Researcher: The target is thioredoxin from Mycoplasmopsis: MFQEINTDEFKQNVLPNNKGKFILVFHALWCPPCRQFKNPLTELAEKDGVQVYRINVDENPSLAAEYRVSSIPAWFIYNNGEVAYNGGGYLPYEEIKKVFDSVK

The starting nanobody is: EVQLVESGGGTVQPGGSLRLSCEVSGTTFSDYIAGWDRQAPGKQRELVATIFPSGRITYADSVKGRFAISRDKDKNTVYLEMNNLKPEDTAVYYCDVRIESDDGTGYYISWGQGTQVTVSS

A model of the two together, with the target as the first chain:
């Protein structure tokens, strides 16, 4: 499932309740590679059943600062309630799937 | 390496004005997106204003009509003019720049160290 969420939704709902593997993505509307990245992420969610959460940095700057987001798109693969992988930039579906599947 | 140095902060009375400056160095181009964020004590950081290379400008609702972002490309400096200041504008103000990566896969974001603005009676 692909969802656009805010800081409160992430901290109060997602992080406490999702102990599995998911991907958190930081983006902005003015960022063309971020918009392009939506297609691979949607494919990951639909084909592979991956939980994908996306956060707009302009609307959630404190969360972006907390994660030390210094580039966008920035993405974090969670496993077991903790960040297990930290990546950045656009990747096509095959590449983001390979990275996601490699996280244990 | 992009470096950002903010200045112009200080203490003013309600209704007063300040002009913040952000000197940008370490880049060969002046076509970056620039902005100002702020963080008040006990509050979440918020984006205040953004200026795009096209000249398009956006503001947070809380500052519309009172704040004005601008840039001087010759001096590679971004400004925030703050008028009719209120106690709730008290915060550390950070400038930021956003620069497209060479391979086009993303944008790099750099922040300054911040400058304190205090509005008190």
């Amino acid at each position: 499932m692909f969802q656009e969420i805010n800081t409160d939704e992430f901290k109060q709902n997602v992080l406490p309740n999702n102990k599995g593997k998911f991907i958190l993505v930081f983006h902005a509307l003015w960022c063309p590679p971020c918009r392009q990245f939506k297609n691979p992420l949607t494919e990951l969610a639909e084909k592979d059943g991956v939980q994908v959460y996306r956060i707009n940095v302009d609307e959630n700057p404190s969360l972006a600062a907390e994660y030390r987001v210094s580039s966008i798109p920035a993405w974090f693969i969670y496993n077991n309630g903790e960040v297990a992988y930290n990546g950045g930039g656009y990747l096509p579906y095959e590449e983001i799937k390979k990275v996601f599947d490699s996280v244990k | 390496e992009v470096q950002l140095v903010e200045s112009g902060g200080g203490t003013v009375q309600p209704g007063g004005s300040l002009r913040l400056s952000c000197e940008v160095s370490g880049t060969t181009f002046s076509d970056y997106i620039a902005g100002w964020d702020r963080q008040a004590p006990g509050k979440q950081r918020e984006l205040v204003a953004t200026i795009f290379p096209s000249g398009r400008i956006t503001y947070a609702d809380s500052v519309k009509g009172r704040f004005a972002i601008s840039r001087d490309k010759d001096k590679n400096t971004v400004y925030l003019e703050m008028n009719n200041l209120k106690p709730e504008d008290t915060a550390v103000y950070y400038c930021d720049v956003r620069i497209e990566s060479d391979d086009g896969t993303g944008y790099y974001i750099s922040w300054g160290q911040g400058t304190q603005v205090t509005v008190s009676s």

Modeller: Every structure and binding outcome here is a computed prediction, not an experimental measurement.

Researcher: Numbering each chain sequentially, what is your best estimate of whether the binder swaps R98Y+Y107L+Y108H+I109L strengthen, weaken or preserve binding?

Modeller: They weaken it greatly, by this estimate, so the starting nanobody remains the working design. In its CDR3 loop, Arg98 lies against target Trp30 and forms a salt bridge with Asp58. Binder Tyr107 covers the target's Trp30, Cys31, Pro32 and Pro33, while Tyr108 meets target Ser71, and Ile109 meets target Ser70 and Ile72. The mutant has no reliable placement, so I can't single out one swap.

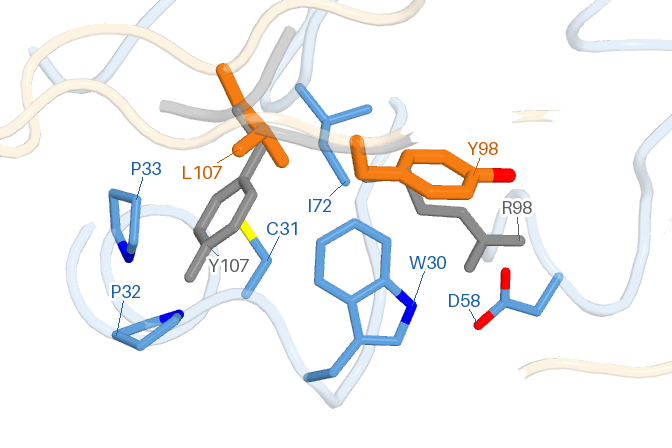
Y107L and R98Y overlaid on the earlier pose near target Trp30, Pro32 and Asp58, with old side chains gray, new ones orange and target residues blue. Here and below, any dashes link polar atoms that lie close in one sampled model; a bond that most other predictions lack is treated as absent in the text.

Researcher: Explain how G106L+Y107D changes binding.

Modeller: It sharply erodes predicted binding, and no dependable pose emerges. Binder Gly106 only grazes target Pro33, Ile72 and Pro73. Leucine there adds bulk and restricts the backbone, while aspartate at 107 puts a charge where a ring covered a largely nonpolar patch. Either could contribute.

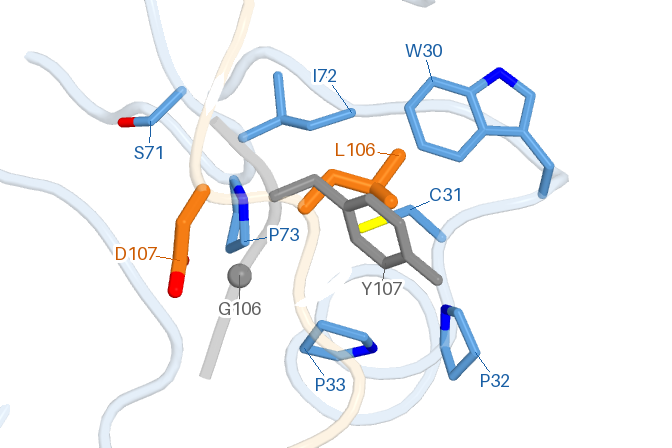
Y107D and G106L overlaid on the earlier pose, beside target Trp30 to Pro33 and Ser71 to Pro73.

Researcher: How would R98K+Y108F change the interaction?

Modeller: It is predicted to strengthen it greatly, and this mutant becomes the working design. Binder Lys98 still rests on target Trp30, though the salt bridge to Asp58 is gone. Binder Phe108 sits against target Ser71 as tyrosine did. The salt bridge and the hydroxyl thus seem dispensable, but the contacts don't explain the gain or show which swap supplies it.

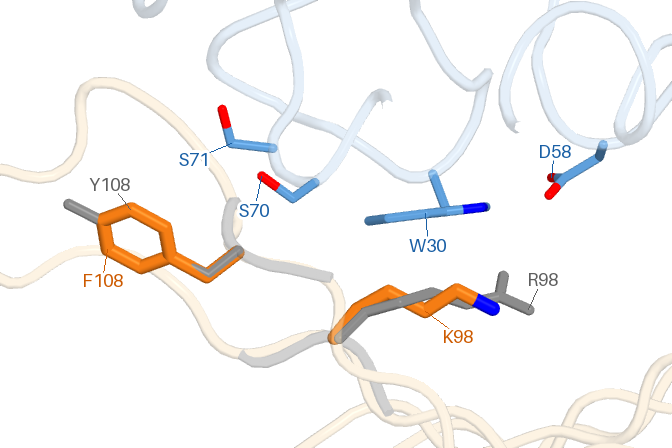
R98K and Y108F with target Trp30, Asp58, Ser70 and Ser71.

Researcher: Could I99W+D102E+G104E+Y107F weaken the interaction?

Modeller: Unlikely; predicted binding stays similar, and the swaps aren't kept. Binder positions 99 and 102 make no lasting contact before or after, and 104 only brushes target Pro33 either way. Binder Phe107 retains tyrosine's packing and its backbone hydrogen bond to target Ile72.

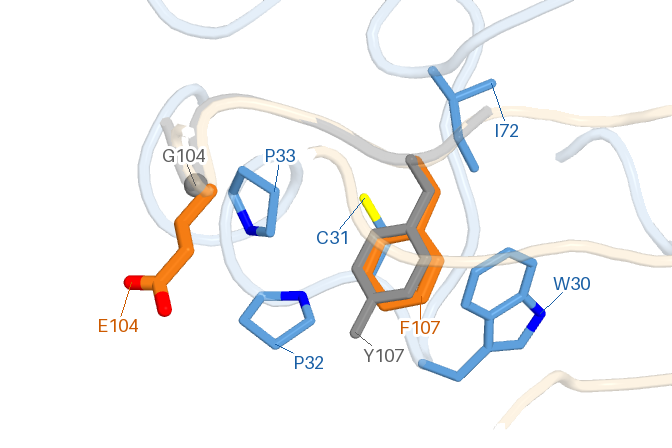
Y107F and G104E beside target Trp30 to Pro33 and Ile72.

Researcher: What is your best estimate for binding with F52Y+G104E?

Modeller: Weaker, by this estimate, so the working design stands. Binder residue 52, in CDR2, leans on target Trp30 with either ring, and Glu104 hardly reaches target Pro33. Elsewhere, the binder's framework Arg45 loses its packing against target Pro61. Since G104E was tolerated in the previous mutant, I suspect the added hydroxyl at 52, though that swap isn't isolated.

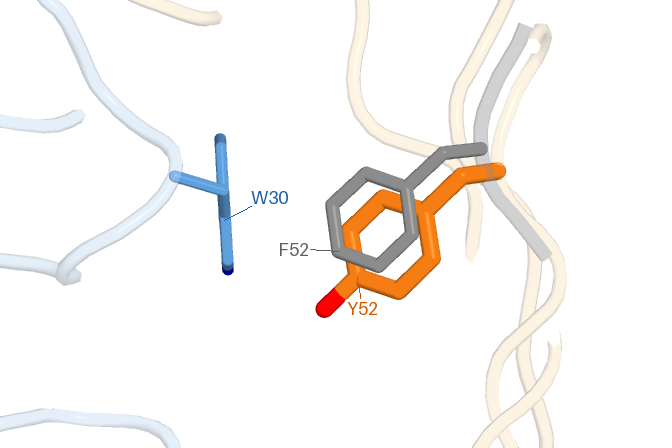
F52Y next to target Trp30.

Researcher: Briefly, how does I33V+K98H+Y107L+I109A change binding?

Modeller: It severely erodes modelled binding, leaving no trustworthy pose. The binder's Ile33, in CDR1, joins Lys98 and Tyr107 around target Trp30, and all three change at once. Alanine at 109 also removes most of the side chain that met target Ser70 and Ile72. The combined loss of packing is a plausible cause.

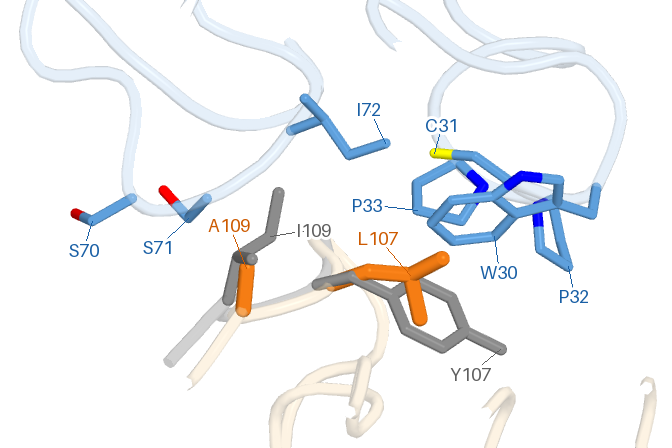
Y107L and I109A with target Trp30 to Pro33 and Ser70 to Ile72.

Researcher: How would Y107F alone change the interaction?

Modeller: It likely wouldn't change it, according to the prediction, so the working design keeps tyrosine. Phenylalanine covers the same target stretch, Trp30 to Pro33, and preserves the backbone hydrogen bond to Ile72. The hydroxyl appears to add little.

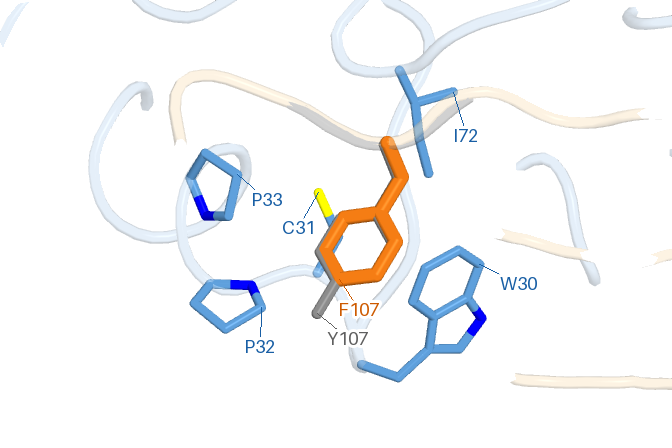
Y107F against target Trp30, Cys31, Pro32, Pro33 and Ile72.

Researcher: Could Y107T weaken the interaction?

Modeller: Yes, it is predicted to weaken it greatly, and the binder can't be placed with confidence. Threonine could in principle make the same backbone bond to target Ile72, but its short, branched side chain cannot span Trp30 and the two prolines. Set beside phenylalanine, this single swap suggests that the broad aromatic face is what matters.

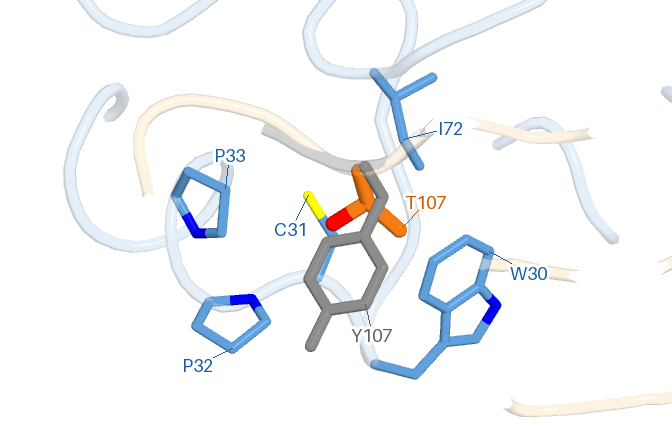
Y107T with target Trp30 to Pro33 and Ile72.

Researcher: Would you estimate that T105F strengthens, weakens or preserves binding?

Modeller: Weakens, by this estimate. Binder Thr105 fits against target Gly89 and Tyr90, and its backbone hydrogen-bonds to that of Tyr90. Phenylalanine keeps the bond and the Tyr90 packing but loses Gly89. A large ring may fit this target loop less well than a compact side chain.

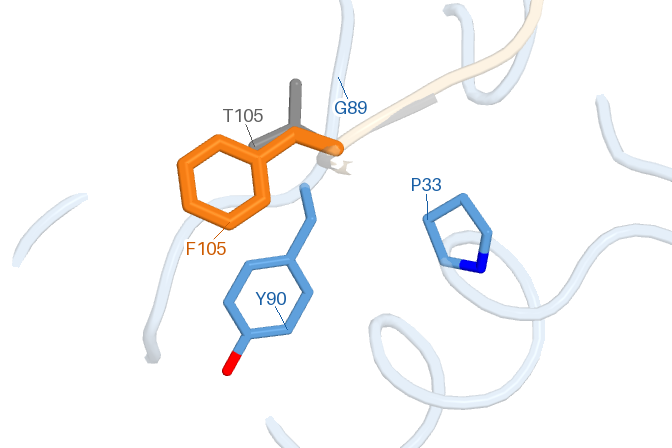
T105F near target Pro33, Gly89 and Tyr90.

Researcher: Explain briefly what K98L+T105W does to binding.

Modeller: It erodes predicted binding badly, with no settled pose to inspect. Leucine replaces the long, positively charged side chain lying on target Trp30, and tryptophan brings still more bulk than phenylalanine to the site by target Gly89 and Tyr90. Their effects can't be separated.

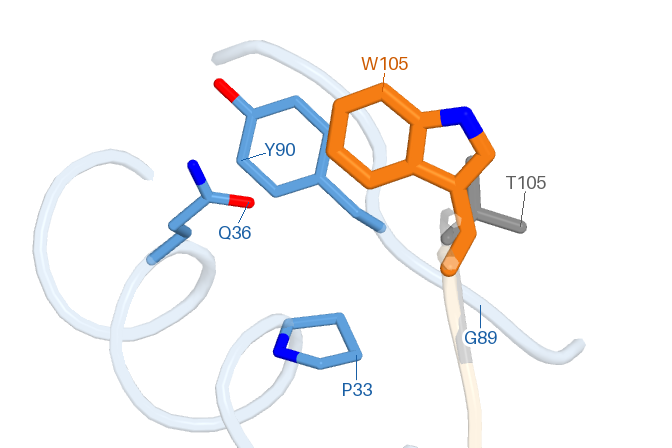
T105W with target Pro33, Gln36, Gly89 and Tyr90.

Researcher: How would G106L+Y107D change the interaction now that the binder carries Lys98 and Phe108?

Modeller: It would again weaken it greatly in the prediction, and the placement is again uncertain. Those earlier swaps apparently can't make up for losing both the flexible glycine and the ring over target Trp30 to Pro33.

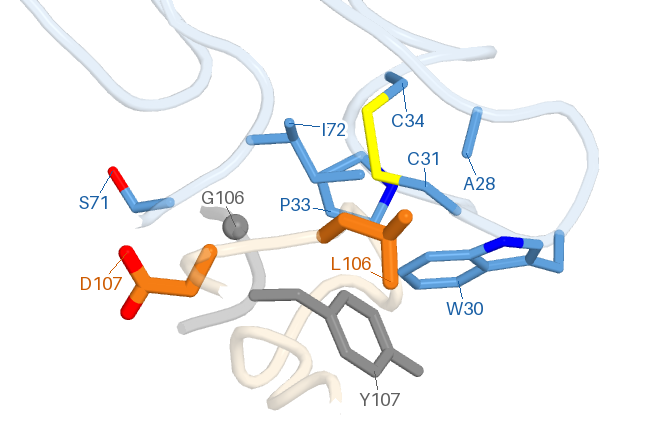
Y107D and G106L superimposed on the earlier pose, near target Trp30, Cys31, Pro33 and Ile72.

Researcher: Could I33Q+F52Q+G104L+I109S weaken the interaction?

Modeller: Yes, a large loss is expected, and no convincing pose is found. The glutamines replace nonpolar binder side chains on target Trp30, and serine replaces the isoleucine on target Ser70 and Ile72. Making these positions polar probably costs hydrophobic packing, although leucine at the peripheral position 104 can't be cleared.

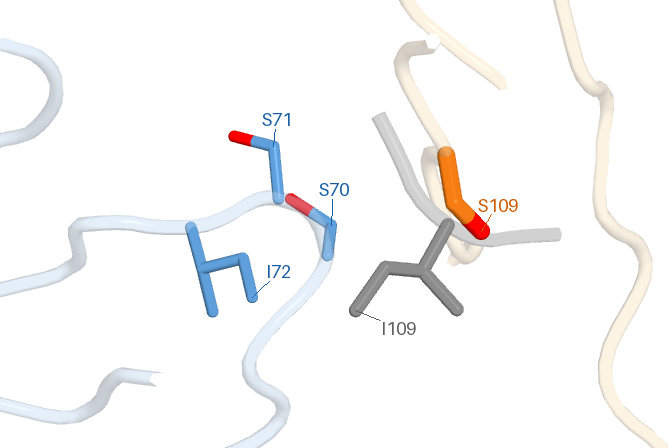
I109S beside target Ser70, Ser71 and Ile72.

Researcher: What is your estimate for binding with F52L+K98D+G106L+I109L?

Modeller: Far weaker, by this estimate, with no reliable bound arrangement. The binder loses the Phe52 ring from target Trp30, and Asp98 may be repelled by target Asp58, which once paired with arginine at this position. The leucines at 106 and 109 also reshape the loop near target Ile72, so blame remains open.

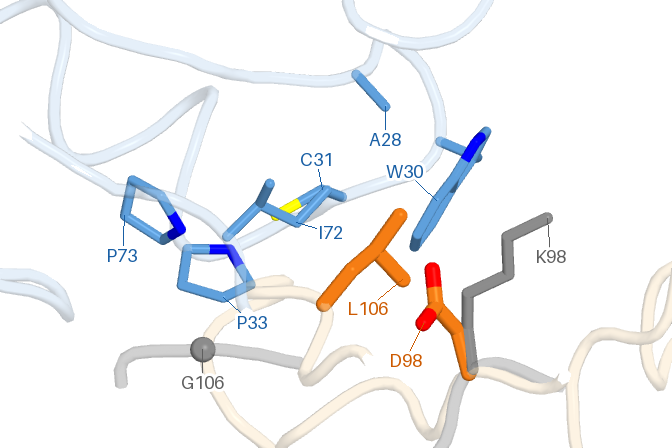
G106L and K98D overlaid on the earlier pose, with target Trp30, Pro33, Ile72 and Pro73.

Researcher: How does G106R change binding?

Modeller: It boosts predicted binding and joins the working design. Where glycine only skimmed the target, binder Arg106 reaches target Gly88 and Gly89, lying against them and hydrogen-bonding to the Gly88 backbone. Glycines leave their backbone accessible, which may suit a long hydrogen-bond donor.

Other contacts shift too. Binder Ile109 trades packing on target Ile72 for Trp30, binder Tyr107 loses target Cys31, and binder Arg45 loses its backbone hydrogen bond to target Ser62. The gains apparently outweigh these losses.

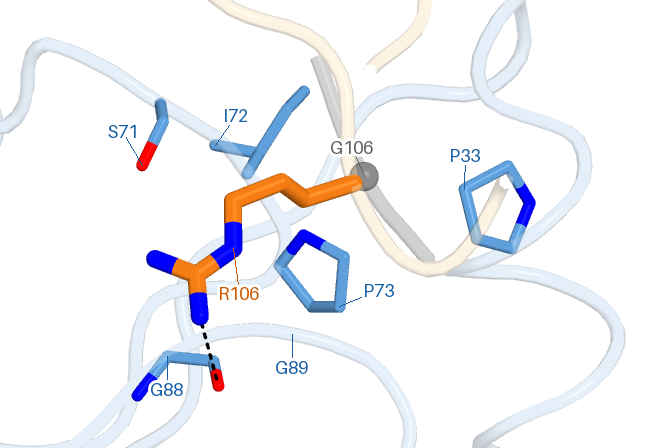
G106R with target Pro33, Ile72, Pro73, Gly88 and Gly89.

Researcher: How would I33V+G104E+Y107F+F108D change the interaction?

Modeller: It would strengthen it, as modelled, and all four swaps enter the working design. Binder Val33 stays on target Trp30, Glu104 just brushes target Pro33, and Phe107 keeps tyrosine's contacts. Binder Asp108 only grazes target Ser70 and Ser71, whereas phenylalanine pressed on Ser71.

Meanwhile, binder Ile109 picks up target Ser71, and binder Arg45 gains packing and a backbone hydrogen bond with target Ser62. Binder Thr105 lets go of target Gly89, and Arg106 of target Gly88, so that arginine's hydrogen bond seems inessential. The improvement may reflect a resettled interface, with no one swap to credit.

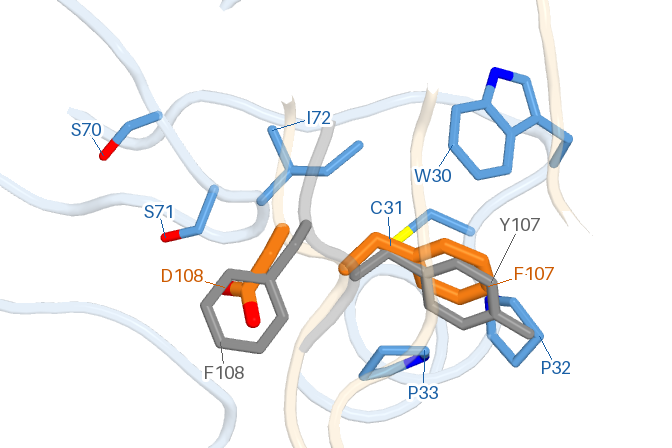
Y107F and F108D alongside target Trp30 to Pro33 and Ser70 to Ile72.

Researcher: Could V33F+F52P+K98Y+T105S weaken the interaction?

Modeller: Yes, it is predicted to weaken it greatly. Proline at binder position 52 gives up the contact with target Trp30, and the binder's framework Gln44 comes away from target Ser62. Binder Phe33 and Tyr98 both touch Trp30, with Tyr98 also reaching target Ile72, and Ser105 keeps the backbone bond to target Tyr90. The new rings may crowd the site or simply fail to replace Phe52.

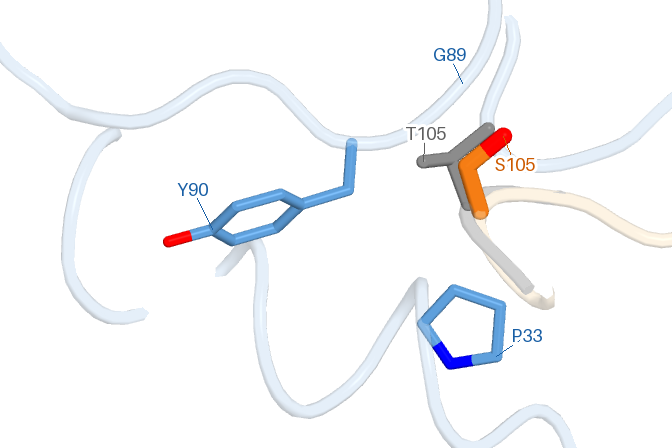
T105S near target Pro33, Gly89 and Tyr90.

Researcher: Does V33I+E104S+R106Y+F107N strengthen, weaken or preserve binding, in your estimate?

Modeller: It weakens it greatly, by this estimate, and leaves the pose unresolved. Isoleucine at binder position 33 was accommodated earlier, and Glu104 and Arg106 touch the target only lightly. My main suspect is therefore the small, polar asparagine replacing the ring on target Trp30, Pro32 and Pro33, which echoes Y107T, though the other swaps may contribute.

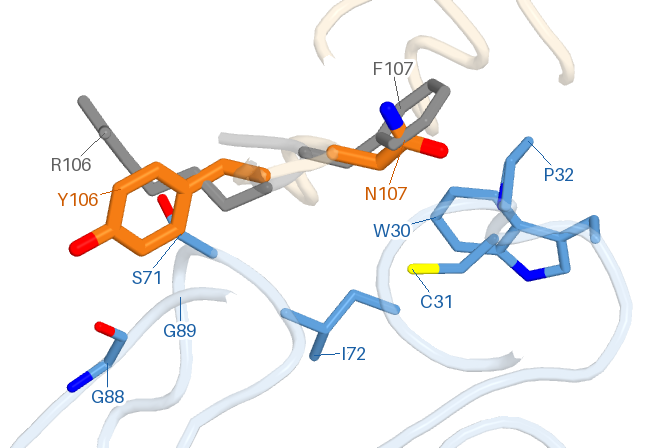
F107N and R106Y with target Trp30, Pro32, Ile72, Gly88 and Gly89.

Researcher: Explain briefly how T105F changes binding in this working design.

Modeller: It erodes computed binding here too. The backbone bond to target Tyr90 persists, and phenylalanine even adds packing on that residue, so the contacts don't explain the drop. Threonine no longer packs against target Gly89 here, so losing that contact can't be the whole reason this ring is disfavored.

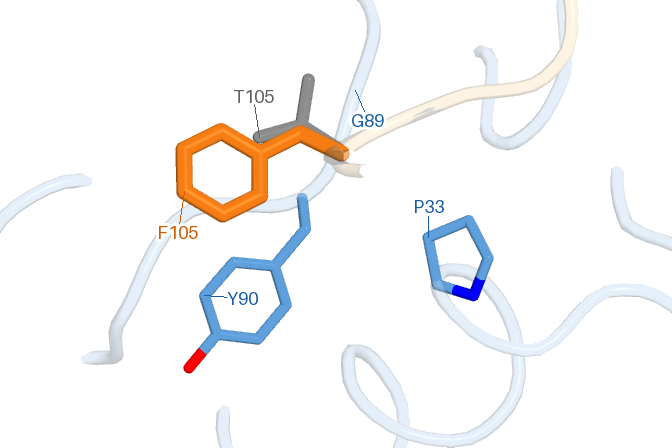
T105F beside target Pro33, Gly89 and Tyr90.

Researcher: How would K98D+E104K+T105S+F107L change the interaction?

Modeller: It is expected to weaken it greatly. The binder adopts a different pose, in which residue 98 leaves target Trp30 and, as aspartate, forms salt bridges with target Arg35, Lys38 and Arg54. Binder residues 104, 105 and 107 have no stable contact left. The new charge pairs seem a poor exchange for the aromatic packing and the backbone bonds to target Ile72 and Tyr90.

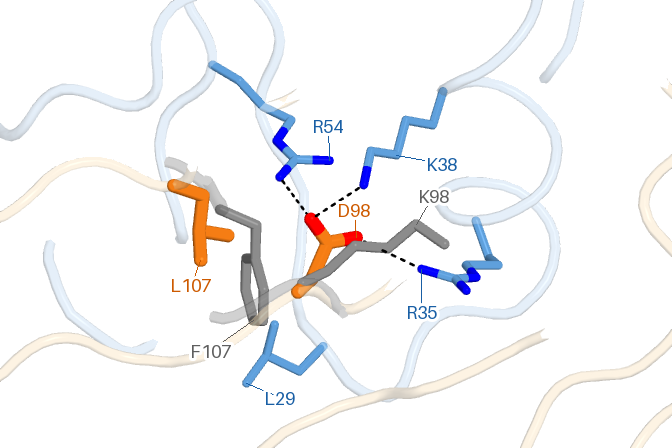
F107L and K98D with the old binder overlaid on the new pose, near target Leu29, Arg35, Lys38 and Arg54.

Researcher: Which design comes out best overall?

Modeller: The working design carrying I33V+R98K+G104E+G106R+Y107F+Y108D relative to the start. It has a confidently modelled interface and is predicted to bind far better than the starting nanobody.

Its sequence is: EVQLVESGGGTVQPGGSLRLSCEVSGTTFSDYVAGWDRQAPGKQRELVATIFPSGRITYADSVKGRFAISRDKDKNTVYLEMNNLKPEDTAVYYCDVKIESDDETRFDISWGQGTQVTVSS

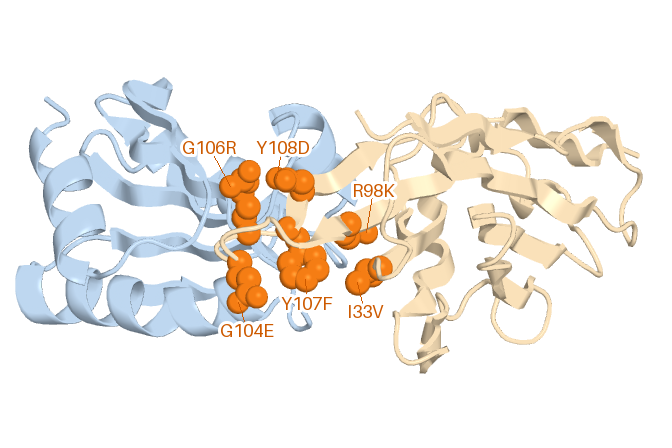
The whole final complex, with the target pale blue, the binder pale orange and side chains that differ from the start as orange spheres.

Researcher: What does this target want from a binder?

Modeller: The predictions favor surrounding target Trp30. That means an aromatic ring at binder position 107, phenylalanine or tyrosine, which also covers target Pro32 and Pro33. It is supported by valine or isoleucine at binder position 33, phenylalanine at 52 and lysine at 98.

They also favor a CDR3 whose backbone pairs with the target's, joining binder 105 to Tyr90, 107 to Ile72 and 109 to Ser70, with compact threonine at 105 and nonpolar isoleucine at 109. Arginine is preferred to glycine at 106, while 104 and 108 can accept acidic side chains. In the binder's framework, Gln44 and Arg45 hold the target's Pro61 and Ser62 region, and Leu47 rests on target Asp58.

The clearest things to avoid are losing the ring at 107 and adding a bulky one at 105. Aspartate at 98 and polar replacements at 33, 52 and 109 also look unfavorable, though that evidence comes only from combined swaps.